An arginine on a helix of the Streptococcus parasuis LysR family transcriptional regulator sits at the centre of this site, where loops from both chains of an antibody Fv meet it. Nothing here comes from a binding experiment: structures and outcomes alike are predictions.

The target sequence is: MLQLQQLEQLIAFADQGTLSKAAEVLLISQPSLTRNMQSLEDDLGVQLFQRSKNKLILTETGKYTVQQARNGNLATHSRQSDKDKVHCSKRLGRL

The starting Fv is: VH: EVQLVESGGGLVQPGGSLRLSCAASGFTYSNAEVHWVRQAPGKGLEWVASIELGMGSPYYADSVKGRFTISADTSKNTAYLQMNSLRAEDTAVYYCARSDFDFFDYSGFEYWGQGTLVTVSS VL: DIQMTQSPSSLSASVGDRVTITCRASQSIRQGLAWYQQKPGKAPKLLIYSRYPEQSGVPSRFSGSRSGTDFTLTISSLQPEDFATYYCQQVHNDIYTFGEGTKVEIK

The two are predicted to dock like this:
């Protein structure tokens, strides 16, 4: 099950470019943000982040997830791994 | 070789003050937390305080809030624990520990010093 | 905040035994849990972090698992060097809490 707070934190990373800057904007510690993003990946069973040289960036799945979160379109996803996941989304919020 | 070395322990009277140091060497990552963990004689581990190196905020266990202050000097790769208003129940071995979180890595208290003994006794 | 109830407080076992230690959190946590080993006179050593169940320099006989608020450390075949005290630890919003410890002794 996706947590709305974790999705908001993922969007902050996308907007700010680093976990450090995102944590600053979110008014939480960087270690807390890191642990929350690790938990998000583990809950989804997918990789949202990847290392590129000396930089942390989003994967294609990560970019897609941010796009859906920004639009408020949180629907039941087909799993991106071998596990099925059911997301309690706002179907009414096809907002 | 990475290493944490605590110093500054000793005997102090109740109500007194003591400052512990945790000197770090051999670490290549700048994004880290430093932790103080204490262990009273014959007792378990008790987390005391943590600080994110650089511009992070400190965090404290309720048992030490208002009496202890954790700080860090990144230019010296050293964290400190200022202990004021010491009580007999503060008697313990104080360990320094470290968690790296560079990029996306975090895996708990990966590194530990060997501890420094603080004895609060009349 | 979060309390950790660790059980048993001690146990006796023989070399080769399977050992299970349980830690229960007072509420559901969203951040990681860790297990530490401590031998007398020594600093604790990280064994397991929930995201990374295998740590460098940690034998594969150590494994961790989670069911709800229950976290379990398992030693699949106890070795002589495994007689020690084990602590769980969790973190929630940068506040760390250790379990009370489990002393594993020779039977």
């Amino acid at each position: 099950m996706l947590q709305l707070q974790q999705l908001e934190q993922l969007i902050a990373f996308a907007d700010q470019g680093t976990l450090s800057k995102a944590a600053e904007v979110l008014l939480i510690s960087q270690p807390s943000l890191t642990r929350n993003m690790q938990s998000l990946e583990d809950d989804l069973g997918v990789q949202l982040f990847q290392r590129s040289k000396n930089k942390l960036i989003l994967t294609e799945t990560g970019k897609y997830t941010v796009q859906q979160a920004r639009n408020g379109n949180l629907a039941t996803h087909s799993r991106q791994s071998d596990k099925d996941k059911v997301h309690c989304s706002k179907r009414l919020g096809r907002l | 070789e990475v290493q944490l070395v605590e110093s500054g322990g000793g005997l102090v009277q109740p109500g007194g003050s003591l400052r512990l140091s945790c000197a770090a060497s051999g670490f290549t990552y700048s994004n880290a937390e430093v932790h103080w963990v204490r262990q009273a004689p014959g007792k378990g581990l008790e987390w005391v305080a943590s600080i994110e190196l650089g511009m992070g905020s400190p965090y404290y266990a309720d048992s030490v809030k208002g009496r202890f202050t954790i700080s860090a000097d990144t230019s010296k790769n050293t964290a400190y624990l200022q202990m004021n208003s010491l009580r007999a129940e503060d008697t313990a071995v104080y360990y320094c520990a470290r968690s790296d979180f560079d990029f996306f890595d975090y895996s708990g208290f990966e590194y530990w010093g060997q501890g420094t003994l603080v004895t609060v006794s009349s | 905040d979060i309390q950790m109830t660790q059980s048993p407080s001690s146990l006796s076992a023989s070399v080769g035994d399977r050992v299970t230690i349980t830690c229960r959190a007072s509420q559901s946590i969203r951040q990681g849990l860790a297990w530490y080993q401590q031998k007398p006179g020594k600093a604790p050593k990280l064994l397991i972090y929930s995201r990374y169940p295998e740590q460098s320099g940690v034998p594969s006989r150590f494994s961790g698992s989670r069911s709800g608020t229950d976290f379990t450390l398992t030693i699949s075949s106890l070795q002589p060097e495994d007689f020690a005290t084990y602590y769980c630890q969790q973190v929630h919003n940068d506040i760390y809490t250790f379990g009370e410890g489990t002393k594993v002794e020779i039977k």

Binder residues carry HC or LC for the heavy or light chain, numbered sequentially along each; unprefixed residues are the target's. The central arginine is R35. Each step changes the template, meaning the best design so far.

Step 1 combines HC F101Y with LC Q31N, LC R51A and LC D94N, and computed binding goes down sharply. In the template, HC F101 lies against Q30 and P31, and LC Q31 hydrogen-bonds to S32, R35 and N36. LC R51 pairs with E41 and D42, and LC D94 with R35. The variant cannot be placed reliably, but removing those complementary charges is a plausible cause.

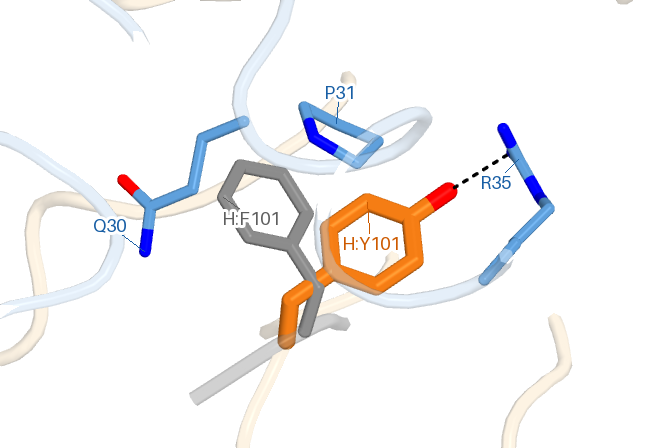
HC F101Y beside Q30, P31 and R35, with the old side chain gray, the new one orange and target residues blue. The close-ups each come from a single predicted structure, whose polar contacts are dashed; the discussion ignores those that don't recur across predictions.

Step 2, HC F101Y with LC Q31E and LC R51A, is predicted to be strongly deleterious. Its contacts are uncertain. LC D94 is intact this time, so suspicion falls on the shared changes, particularly an alanine that cannot reach E41 or D42.

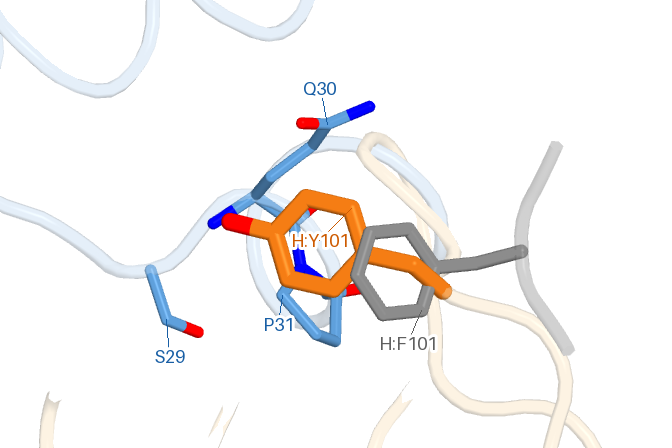
HC F101Y, overlaid on the template's pose, near S29, Q30 and P31.

In step 3, LC Y49W, LC R51W and LC D94T are predicted to be severely damaging. Framework residue LC Y49 only grazes R35 and Q38, whereas the other positions supply salt bridges. No dependable pose emerges; aromatic bulk presumably cannot replace charge pairing here.

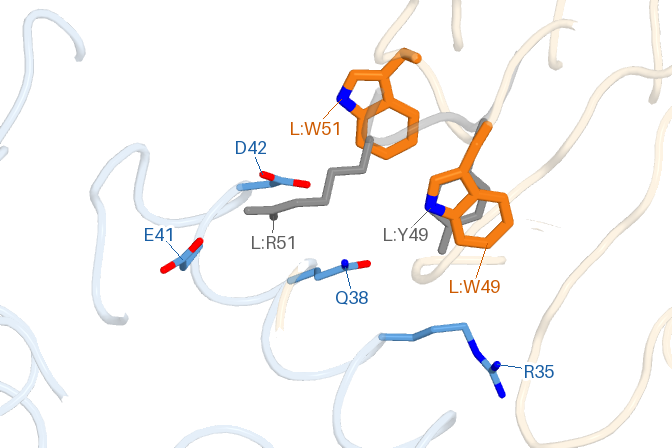
LC R51W and LC Y49W, overlaid on the template's pose, near R35, Q38, E41 and D42.

Step 4 makes HC F101Y, HC F103D, LC Q31N and LC R51A, and is predicted to impair binding. HC F103 rests on the target's R51, N54 and K55. Aspartate might suit that basic patch, but it sacrifices the ring's packing, and the model is too uncertain to show any compensation.

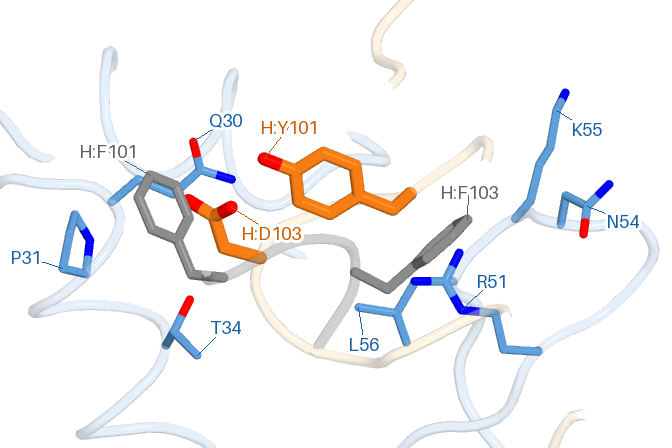
HC F103D and HC F101Y with target residues Q30, P31, R51, N54 and K55.

With HC F104Y, LC Y49H, LC V91I and LC Y96L in step 5, computed binding drops steeply. HC F104 occupies a pocket formed by M37, Q38, E41, F49 and L56, while the light-chain positions border R35. Either region may be disturbed, and there is no trustworthy pose to say which.

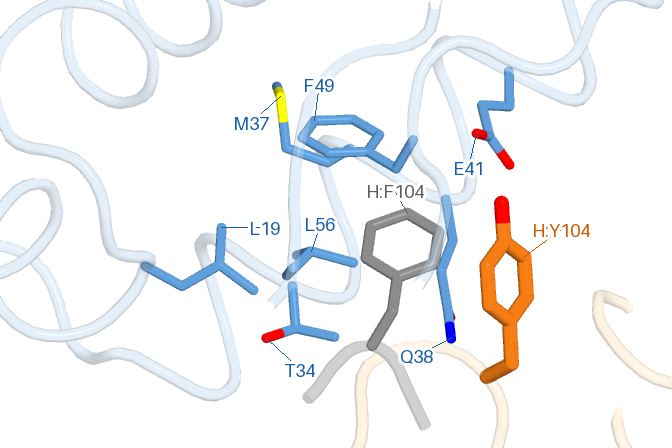
HC F104Y, overlaid on the template's pose, among M37, Q38, E41, F49 and L56.

Step 6 introduces HC Y106R, LC R51K and LC Y52R, and is predicted to impair binding greatly. HC Y106 lies against R35 and hydrogen-bonds to it, and LC Y52 skims Q38. The new arrangement is unresolved, though an arginine beside R35 could be repelled, and lysine may bridge E41 and D42 less well.

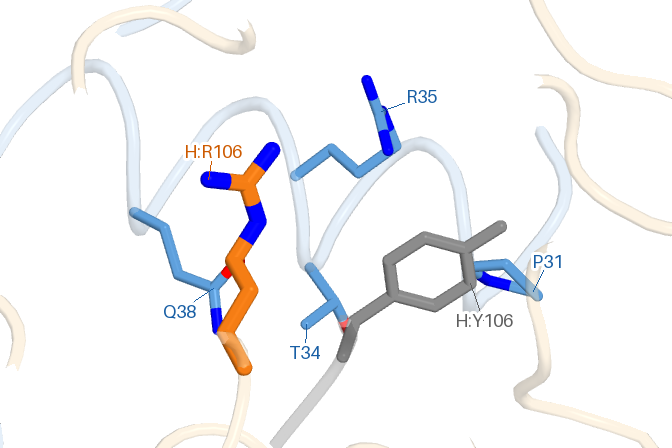
HC Y106R near P31, T34, R35 and Q38.

Step 7 brings HC E33F, HC F101W, LC R30N and LC Y96E, a set predicted to be highly deleterious. HC E33 and HC F101 both touch P31, and LC R30 reaches Q3 and S39. Larger rings may crowd the proline, although the variant has no credible placement to confirm this.

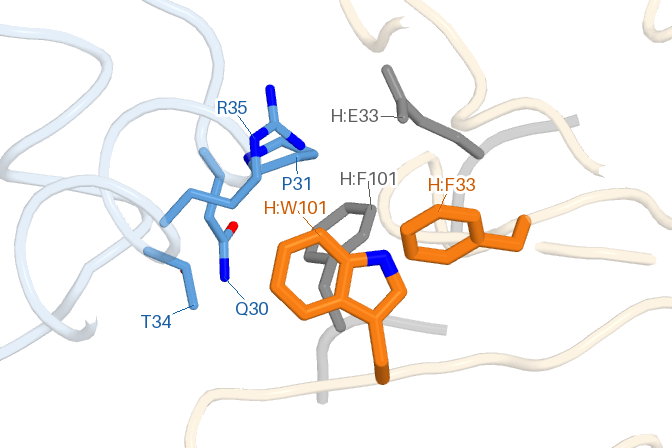
HC F101W and HC E33F around Q30, P31, T34 and R35.

In step 8, HC E33L, HC E52N, HC F101Y and LC Y52E send computed binding far down. The heavy-chain changes all alter side chains that cradle P31. Their replacements' contacts are undefined, so no single change can be blamed.

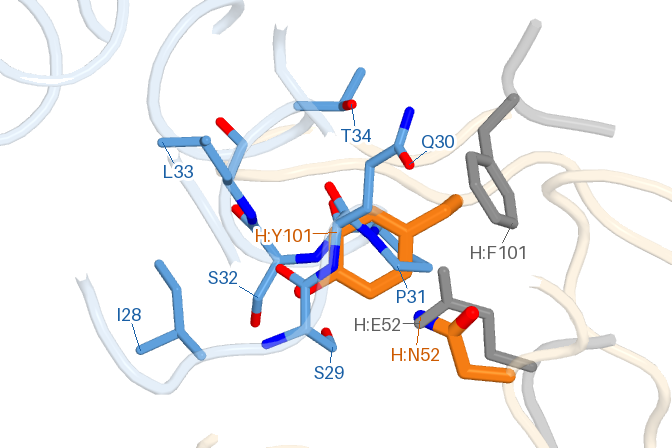
HC F101Y and HC E52N, overlaid on the template's pose, along I28 to T34.

Step 9 makes HC F103Y, HC D105T, HC Y106I and LC Q31E, and is predicted to be beneficial. HC Y103 leaves the basic patch and takes over the pocket of M37, F49 and L56, hydrogen-bonding to E41 and the backbone of M37 and Q38. HC F104 moves over to the target's Q50 and R51. HC T105 and HC I106 make no lasting contact, but LC E31 forms a salt bridge with R35. Tyrosine probably suits a greasy pocket with a polar rim, though its effect is not isolated. All four changes enter the template.

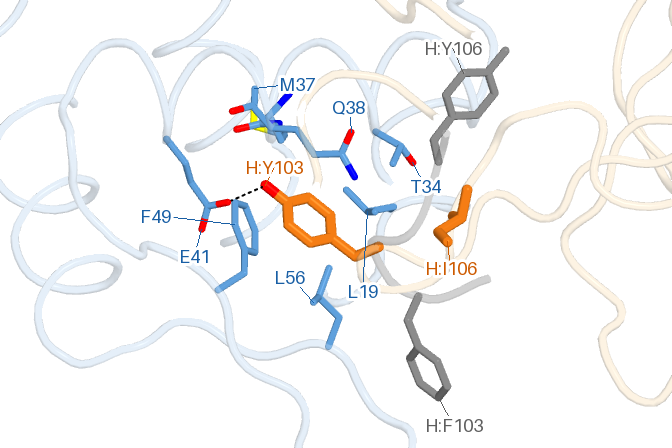
HC F103Y and HC Y106I with T34, M37, Q38, E41, F49 and L56.

Step 10, HC F101Y, HC F104Y and LC V91T, is predicted to be very damaging. Each adds a hydroxyl to a nonpolar contact: HC F101 at P31, HC F104 along the strand around Q50, and LC V91 at R35. Burying one of these may be costly, but the pose is too doubtful to tell.

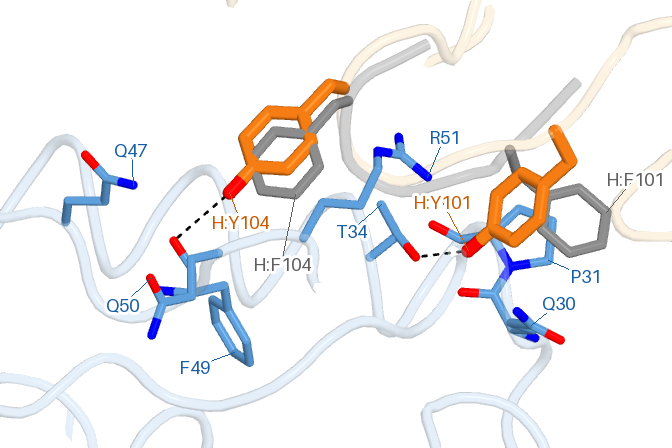
HC F104Y and HC F101Y with target residues Q30, P31, F49, Q50 and R51.

Step 11 tries LC R30Q, LC G32F, LC Y52E and LC D94R, and computed binding goes down. LC R30 loses the salt bridge it now makes with D43, and LC R94 puts a positive charge beside R35, where aspartate had paired. The Fv shifts, LC E31 also loses its bridge to R35, and LC F32 finds no stable partner. Poorer charge matching is a likely explanation.

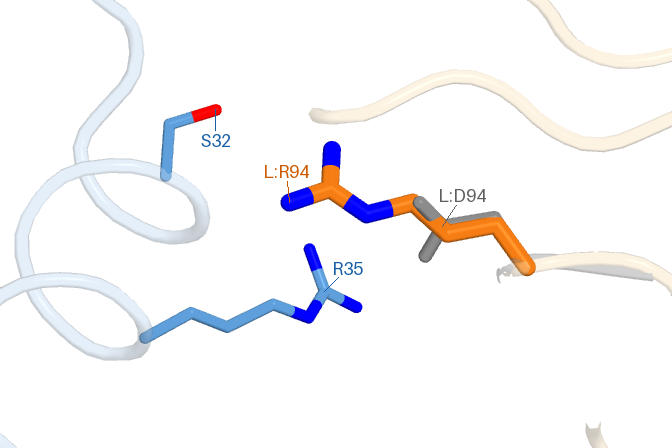
LC D94R beside S32 and R35, with the old binder overlaid on the new pose.

In step 12, HC S57F, LC R30H and LC H92F are predicted to improve binding greatly. HC F57 covers I28 and S29, which the serine did not engage. LC H30 trades the D43 salt bridge for packing against S39, while LC F92 only brushes the helix. R35 loses its pairing with LC E31 but gains hydrogen bonds to the backbones of HC S107 and LC V91. Broader packing and a better-seated R35 may outweigh the lost charge pairs, and this becomes the template.

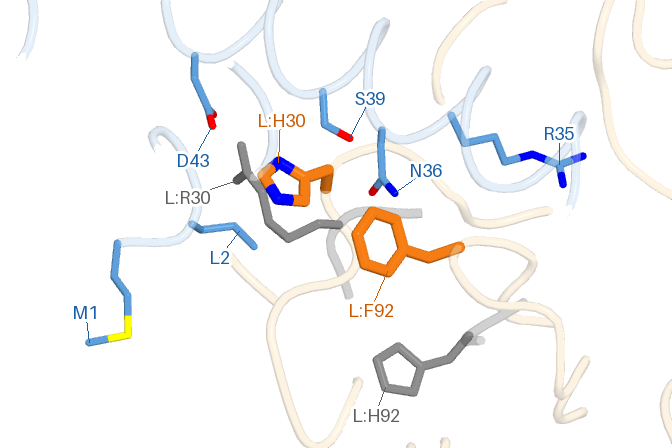
LC R30H and LC H92F near R35, N36, S39 and D43.

Step 13 combines HC S99L, HC D100E, HC F104Y and LC G32F, and is predicted to be advantageous. From previously idle positions, HC L99 reaches P31 and LC F32 lies against R35 and S39. HC Y104 stays on the target's R51 and L56 and adds hydrogen bonds to the backbone of F49 and Q50; HC E100 remains unengaged. HC F104Y and LC G32F both appeared in unfavorable sets, so their value may depend on their surroundings. All four changes are carried forward.

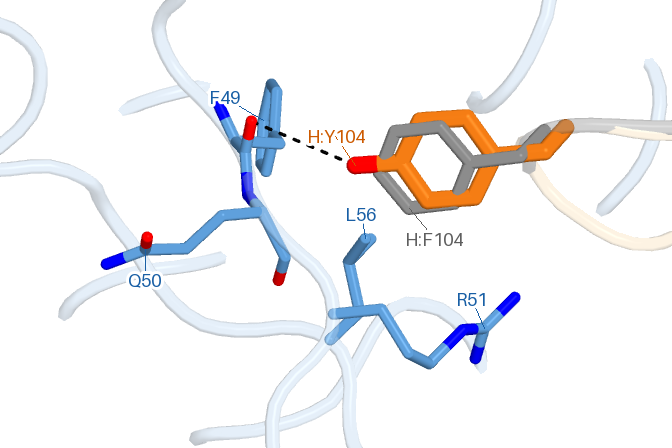
HC F104Y against target residues F49, Q50, R51 and L56.

With HC L99I, HC Y104K and LC R51S in step 14, computed binding falls heavily. Lysine lacks the ring and hydroxyl that hold the strand, and serine is probably too short to replace LC R51 at Q38 and D42. Both are inferences, since the variant has no convincing pose.

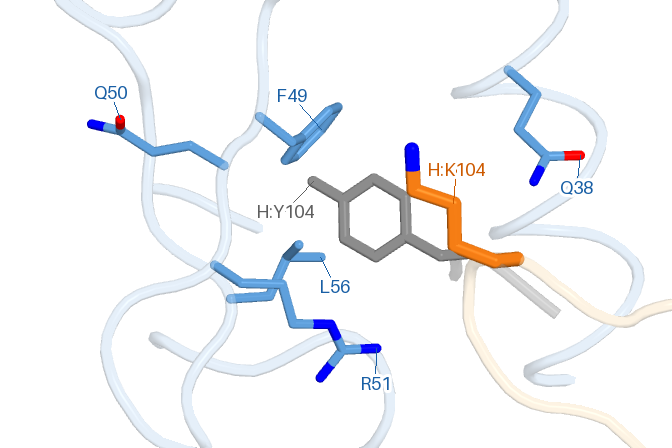
HC Y104K near target residues Q38, F49, Q50, R51 and L56.

Step 15, HC D102S, HC Y103F and LC V91I, is predicted to be strongly deleterious. HC S102 gives up a salt bridge with the target's R51. HC F103 leaves the pocket for N54, HC Y104 slides toward M37, and LC I91 loses the backbone hydrogen bond to R35. This roughly reverses the rearrangement of step 9, suggesting that the HC Y103 hydroxyl helps set the loop's register.

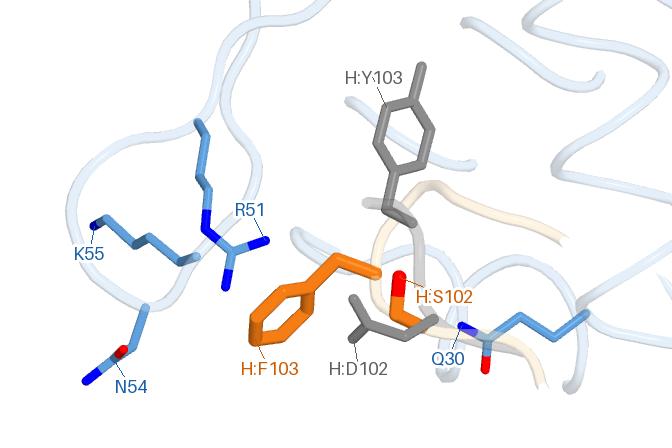
HC Y103F and HC D102S near target residues Q30, R51, N54 and K55, with the old binder overlaid on the new pose.

Step 16 makes HC L99P, HC F101W, LC F32W and LC D94Q, and is predicted to impair binding severely. The template uses these positions to enclose P31, cover R35 and S39, and hydrogen-bond to S29 and S32. The new contacts cannot be read, but proline may distort the loop and the tryptophans may be too large.

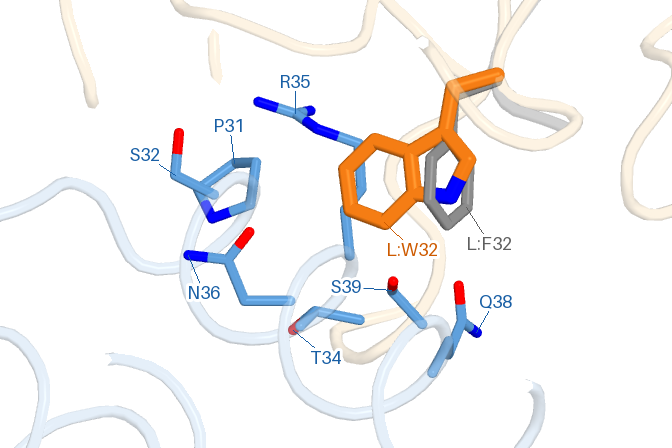
LC F32W, overlaid on the template's pose, near R35, N36, Q38 and S39.

In step 17, HC L99A, LC V91Y, LC F92Y and LC D94R are predicted to be highly damaging. HC A99 no longer reaches P31, and LC R94 keeps the hydrogen bond to S32 but loses S29. LC Y91 retains its backbone bond to R35, and LC Y92 stays peripheral. Although HC E33 gains a salt bridge with R35, HC Y103 loses its hold on T34 and M37, so the disturbance seems to spread to the pocket.

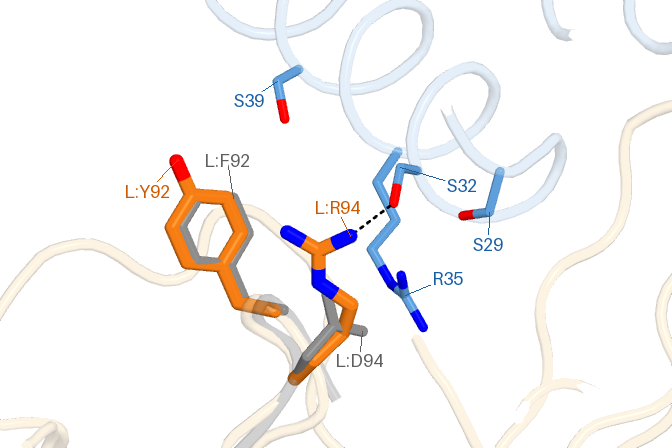
LC D94R and LC F92Y near S29, S32, R35 and S39, with the old binder overlaid on the new pose.

The best design is the template from step 13, which carries the changes of steps 9, 12 and 13 and is predicted to bind far better than the start.

Its sequence is: VH: EVQLVESGGGLVQPGGSLRLSCAASGFTYSNAEVHWVRQAPGKGLEWVASIELGMGFPYYADSVKGRFTISADTSKNTAYLQMNSLRAEDTAVYYCARLEFDYYTISGFEYWGQGTLVTVSS VL: DIQMTQSPSSLSASVGDRVTITCRASQSIHEFLAWYQQKPGKAPKLLIYSRYPEQSGVPSRFSGSRSGTDFTLTISSLQPEDFATYYCQQVFNDIYTFGEGTKVEIK

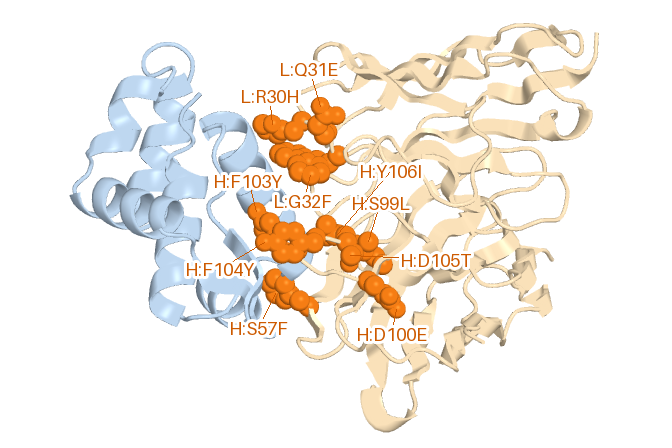
The final complex, with the target pale blue, the binder pale orange and side chains that differ from the start as orange spheres.

The predictions favor a tyrosine at HC 103 that fills the M37, F49 and L56 pocket while bonding to its polar rim. With that in place, they favor another at HC 104 against the strand backbone, and an acid at HC 102 for the target's R51. P31 suits nonpolar packing from HC L99, HC F101 and HC I106, and phenylalanine at HC 57 belongs to the most beneficial set.

R35 is best surrounded by packing from LC F32 and hydrogen bonds from LC Y96 and the LC V91 backbone. Nearby, LC D94 serves S29 and S32, LC H30 serves S39, and LC R51 pairs with D42. Because changes always came in groups, individual assignments remain tentative. Still, the predictions argue against placing positive charge beside R35, removing the HC Y103 hydroxyl, or replacing HC F101, LC R51, LC V91 or LC D94.